A tyrosine near the end of the target chain stood out in this site on the dGTP triphosphohydrolase of Desulfomonile tiedjei, with side chains from two helices of a 64-residue minibinder gathered around it. All structures and outcomes here were predicted, and none was checked by experiment.

Target: MIIPNEDACFRLLEKYGTPHHIVLHSEKVWQVARILAEALLRRNHALELDLLKASCLLHDIGKYPCIVDGSKFHDIRGEEILISEGYPAVARIVVQHVILRTEIPPIAEEHVLFYADKRVVHDEVVTLENRFQYLQDTYGKTAKAVERLMIMKQNTVQLESEIFNLLDFAPQDIPQLLEEYSRK

Starting binder: MDPYLVAMQRLQVVEDFLPKEQFEKIVDEFFDLVEDNLDLSDDEANEKLIELYRKQQEVWKAQQ

A model of the two together, with the target as the first chain:
């Protein structure tokens, strides 16, 4: 399994034109994902921490290329990029971050990435309630769009329950846990 | 795939590359297109979105 280190991840983001605000978003997603993954590992749940880190940092690598060529979804474009760069293991995780295609349970790297991404708006940690309020305010222009957002919210809340049933802290503890981590 | 979820996913990419005022004009116009043409192909929808993006990018550049 070939996994890029942190420096390689940032070089790839630069190579593919990822703007700084998206890099900041991806770093925050990794910070949230790390809290969850380390807690799962302490409870003997198998996860590849280096794979998760690279997947978090690189999950939006396809965004700028999508705007340039206009022909693909950014998760799929990101998968193509990562395969071409020699990182198929990271690509398989990254392609899941918009639409999960794998079962829950068991909780794996793609589920942790997907959830952590939903807990971050721009570079700030938010509740799922606030995340979906943001999506509704921005994209809830029709009754059908609102209906689809409510289904997405229900599915994401169920994933949150599945993850936190494995843990000894609550979703609302994440901001405090991140603050404690940053003092180390 | 659900045309409203696809529209949202495409718009989220555009949101990262425009100021809010220009982006919101695209959101309204693009959802109108999708509602008026529920059988629009992926390629046709994406081509229109990129046209809207480029138009608003030029408006923003002219304000700089």
């Amino acid at each position: 399994m070939i996994i890029p280190n942190e420096d390689a991840c940032f070089r790839l983001l630069e190579k593919y034109g990822t703007p700084h605000h998206i890099v900041l978003h991806s770093e925050k997603v990794w910070q949230v994902a790390r809290i969850l993954a380390e807690a799962l590992l302490r409870r003997n749940h198998a996860l590849e921490l280096d794979l998760l880190k690279a997947s978090c940092l690189l999950h939006d690598i396809g965004k700028y290329p999508c705007i340039v060529d206009g022909s693909k979804f950014h998760d799929i474009r990101g998968e193509e990029i990562l395969i071409s760069e020699g990182y198929p293991a990271v690509a398989r995780i990254v392609v899941q971050h918009v639409i999960l295609r794998t079962e829950i349970p068991p909780i794996a790297e793609e589920h942790v990435l997907f959830y952590a991404d939903k807990r971050v708006v721009h570079d700030e940690v938010v509740t799922l309630e606030n995340r979906f309020q943001y999506l509704q305010d921005t994209y809830g222009k029709t009754a059908k769009a609102v209906e689809r957002l409510m289904i997405m919210k229900q599915n994401t809340v169920q994933l949150e329950s599945e993850i936190f049933n494995l843990l000894d802290f609550a979703p609302q503890d994440i901001p405090q846990l991140l603050e404690e981590y940053s003092r180390k | 795939m659900d045309p409203y979820l696809v529209a949202m996913q495409r718009l989220q990419v555009v949101e990262d590359f425009l100021p809010k005022e220009q982006f919101e004009k695209i959101v309204d116009e693009f959802f109108d297109l999708v509602e008026d043409n529920l059988d629009l192909s992926d390629d046709e929808a994406n081509e229109k979105l990129i046209e809207l993006y480029r138009k608003q990018q030029e408006v923003w550049k002219a304000q700089q």

That tyrosine was Y139. The binder's first helix also ran past target R148, F73, D75 and K63, while its third helix lay near target I67. Each mutant was built on the template, the best design so far, and compared with it.

R10K ranked level with the template and was not kept. The arginine, in helix 1, had rested against target F73, whereas the lysine found no stable partner. That contact seemed dispensable in this setting.

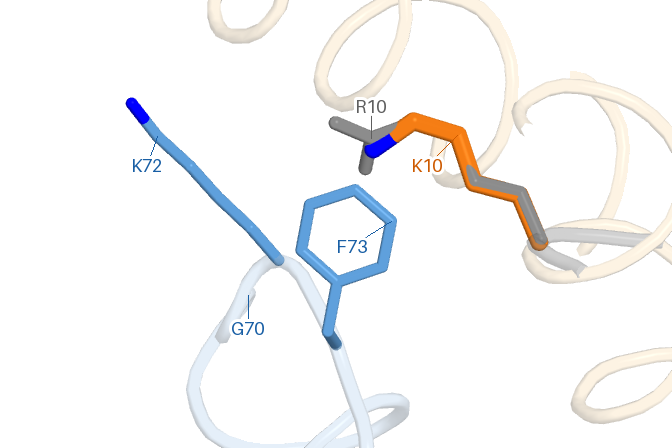
R10K near target G70, K72 and F73, with the old side chain gray, the new one orange and target residues blue. Throughout, dashed lines are the polar contacts of just the one model drawn; the text counts only contacts that most of the models share.

L11W ranked far worse. Both leucine and tryptophan lay against target Y139 from helix 1, so the contacts did not explain the drop. The indole may have been too bulky for the space.

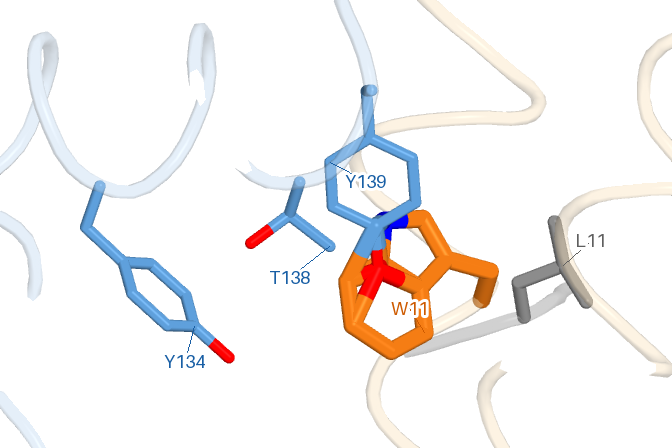
L11W beside target Y134, T138 and Y139.

Q9R/I50E ranked better and became the template. In helix 1, R9 kept the glutamine's packing against target F73 and V98 and turned a hydrogen bond with target D75 into a salt bridge. In helix 3, I50 had leaned on target G70, while E50 only grazed target S71. Binder R10 also gained a hydrogen bond to the S71 backbone. The new charge pair was a plausible source of the gain, but neither mutation was tried alone.

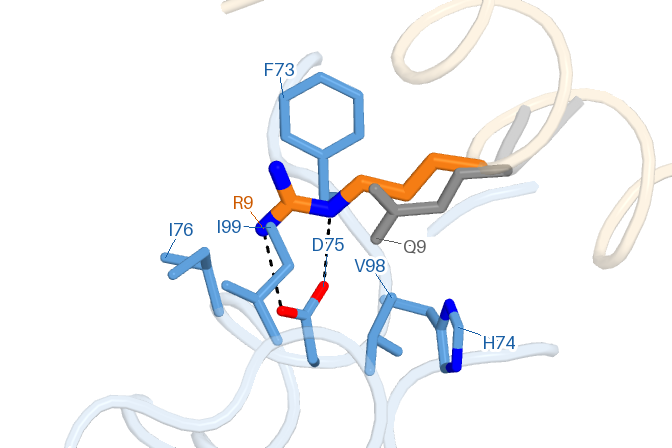
Q9R among target F73, D75 and V98.

D2W/F23Y ranked much worse. At the binder's N-terminus, tryptophan gave up the salt bridge to target R148, though it packed against R148 and I151. In helix 2, Y23 stayed against target T138 but hydrogen-bonded to Y139 instead of packing on it. Either the lost charge or the added hydroxyl could have been responsible.

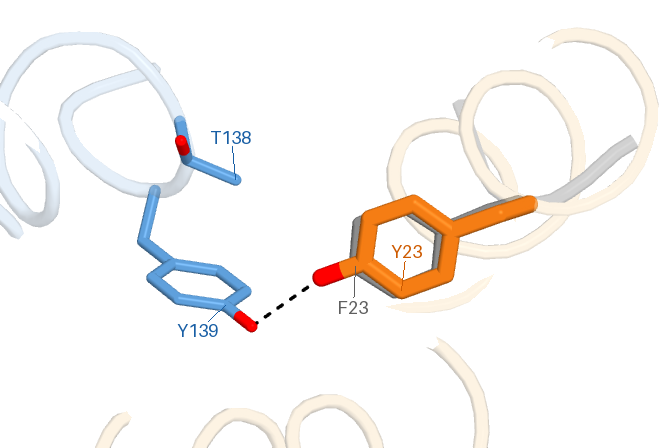
F23Y next to target T138 and Y139.

With D28E/Y53I, the design ranked far worse. E28, in helix 2, lay against target K141, which the aspartate had only brushed. In helix 3, isoleucine could not replace the tyrosine's hydrogen bond to the backbone of target C66 and made no lasting contact. Binder R10 also lost its bonds to the target S71 and K72 backbone, so weaker anchoring along this stretch may have been the cost.

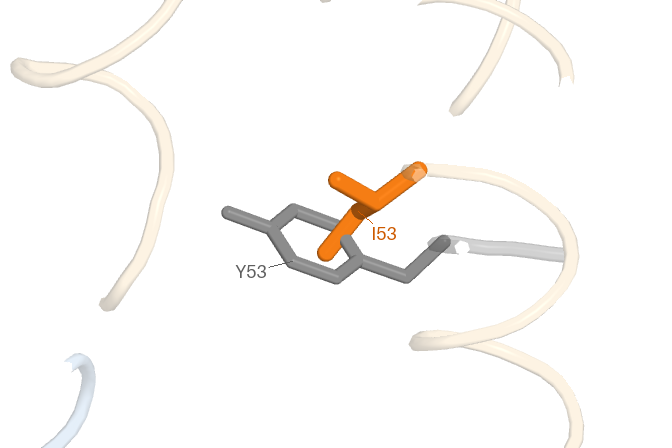
Y53I, with the old binder laid onto the new pose and no target residue close enough to be drawn.

F23L left the ranking essentially unchanged, and the template stayed. The phenylalanine had covered target T138 and Y139, while leucine scarcely reached T138. Binder M8 lost its contact with Y139, but L11 and V27 made new ones, which perhaps compensated.

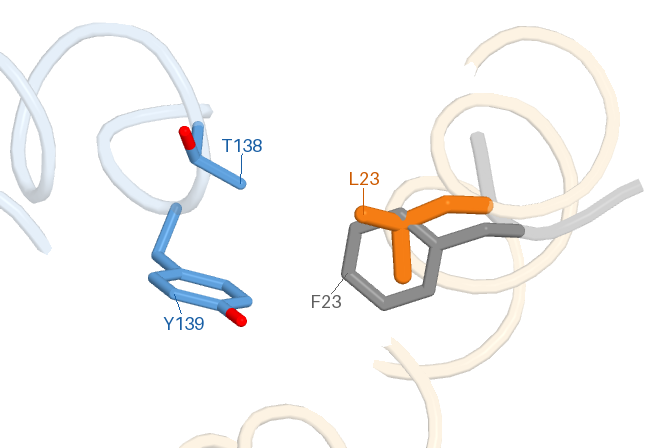
F23L beside target T138 and Y139.

M8I also ranked about the same and was set aside. The branched side chain, in helix 1, kept the methionine's packing against target Y139 and L149 but no longer reached A145. This nonpolar patch apparently accepted either shape.

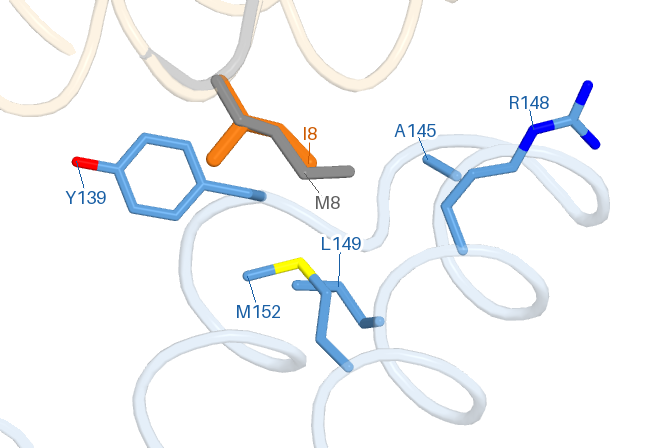
M8I among target Y139, A145 and L149.

E15F/Q64V ranked on a par with the template and was not carried forward. In helix 1, hydrogen bonds to target Y134 and Y139 gave way to aromatic packing against H122 and Y134. At the binder's C-terminus, valine settled against target Y64 and I67, where glutamine had only skimmed Y64 and V68. The added packing may have offset the lost polar contacts.

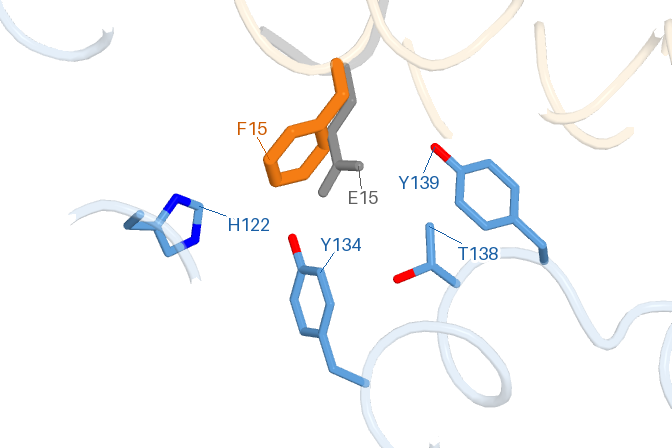
E15F near target H122, Y134 and Y139.

F31I/K61H ranked worse. From helix 2, F31 had spanned target Y139, K141 and A145, but isoleucine reached only K141. In helix 3, H61 hydrogen-bonded to the target I67 backbone and packed against V68, where lysine had made only glancing contact. The loss of the broad ring probably outweighed those additions, though the mutations were not separated.

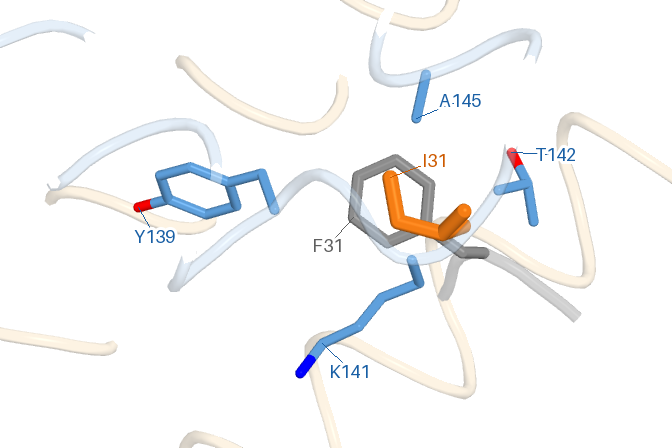
F31I facing target Y139, K141 and A145.

D16E ranked better, giving a new template. Like the aspartate, this helix 1 glutamate made a salt bridge with target K63, packed against I22 and shared a backbone hydrogen bond with H21. It added another hydrogen bond to H21 and packing against K63. The extra methylene likely let the carboxylate engage both polar partners more comfortably.

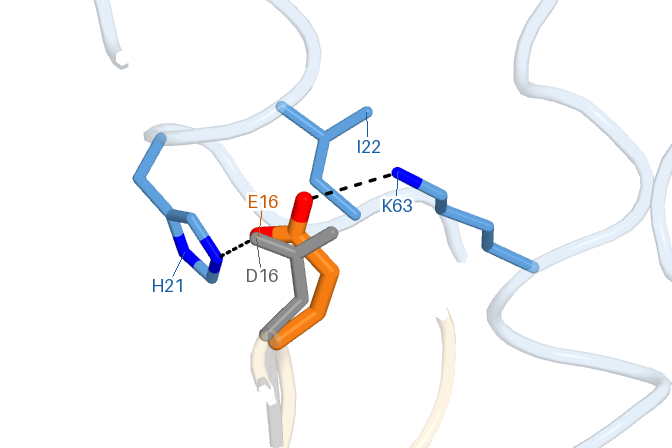
D16E with target H21, I22 and K63.

E16L/W60K ranked far worse. Leucine still lay against target I22 and K63 but lost the salt bridge and the hydrogen bonds to H21. In helix 3, W60 had covered target Y64, I67 and V68, and lysine held on to none of them. A polar anchor and a hydrophobic one had gone together, so their costs could not be told apart.

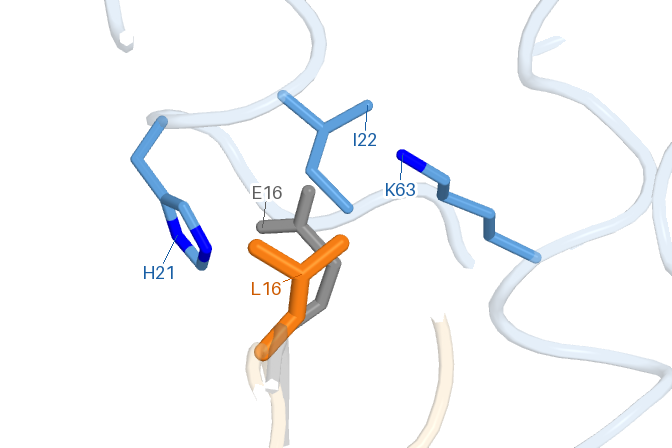
E16L against target H21, I22 and K63.

E16A/F31Y likewise ranked much worse. Alanine retained only the backbone hydrogen bond with target H21, while Y31 touched target Y139 and K141 but not A145. A second drop on removing the carboxylate suggested that target K63 favored an acidic partner, although F31Y could also have contributed.

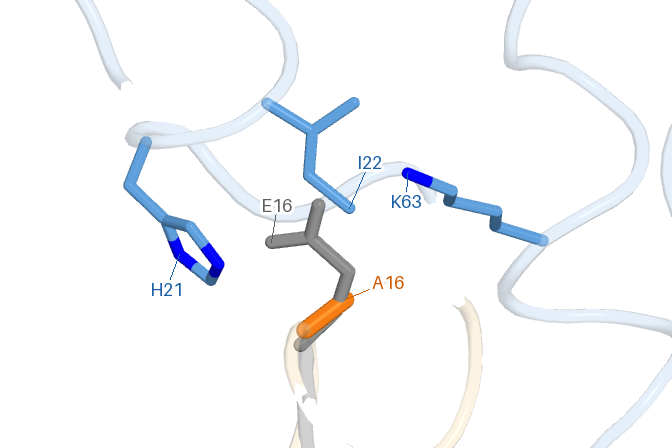
E16A near target H21, I22 and K63.

L11F/F31Y ranked far below the template. F11 lay against target Y139, as leucine had. Y31 traded packing on Y139 for a hydrogen bond to its backbone and touched target K141, T142 and A145, while binder M8 lost contact with A145. Together with L11W, this hinted that aromatic rings crowded position 11, but F31Y had now also appeared in two poorly ranked mutants.

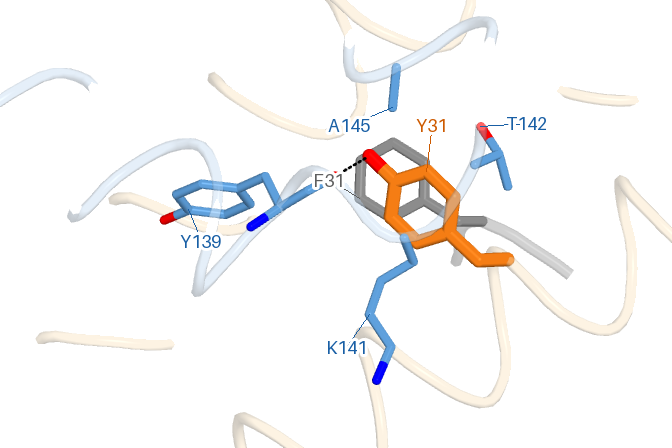
F31Y among target Y139, K141, T142 and A145.

D2L/R9E ranked far worse, and no reliable bound arrangement was predicted, so new contacts could not be assigned. The mutations removed the charges that had paired binder D2 with target R148 and binder R9 with target D75. A glutamate facing D75 would also be expected to repel it.

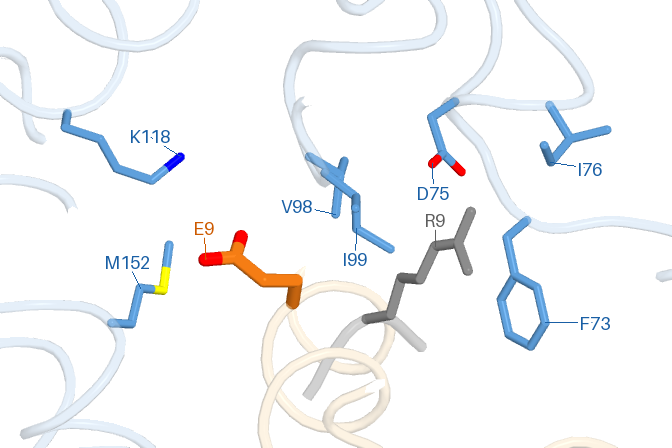
R9E with target F73, D75 and V98.

R10Y/E35D also ranked much worse. Tyrosine lay against target K72 and F73 but lacked the arginine's hydrogen bonds to the S71 and K72 backbone. In helix 2, the shorter D35 still touched target T142 but no longer hydrogen-bonded to it. These polar losses may have explained the drop, although R10K had been tolerated on the starting design, before R10 bonded to the S71 backbone.

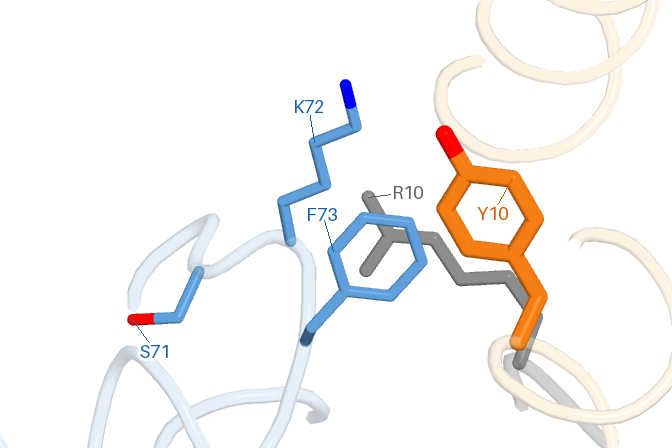
R10Y along target S71, K72 and F73.

The best design overall carried Q9R/I50E/D16E. It ranked far better than the start, and its interface was predicted with confidence.

Final binder: MDPYLVAMRRLQVVEEFLPKEQFEKIVDEFFDLVEDNLDLSDDEANEKLEELYRKQQEVWKAQQ

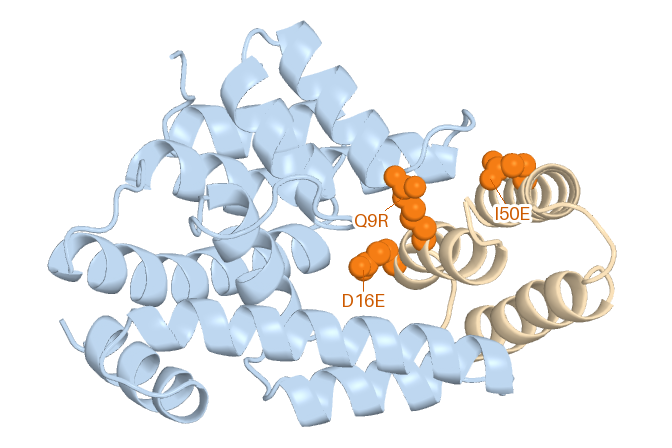
The whole final complex, with the target pale blue, the binder pale orange and side chains that differ from the start as orange spheres.

The predictions favored a binder that matched this target's charges and covered its nonpolar patches. The clearest preference was for glutamate at binder position 16, reaching target H21 and K63. Arginine at 9 opposite target D75 and aspartate at 2 opposite target R148 also appeared favorable, though neither was varied alone. Around target Y139, the better designs had leucine at 11 and phenylalanine at 31, while position 8 accepted methionine or isoleucine and position 23 phenylalanine or leucine. Binder R10, Y53 and W60 held the target stretch from Y64 to F73, and E35 bonded to target T142, though their individual worth remained uncertain.

The predictions argued against tryptophan at 11 and, less directly, against phenylalanine there, an acid facing target D75, uncharged residues at 2 or 16, replacing F31, and giving up the aromatic side chains at 53 or 60.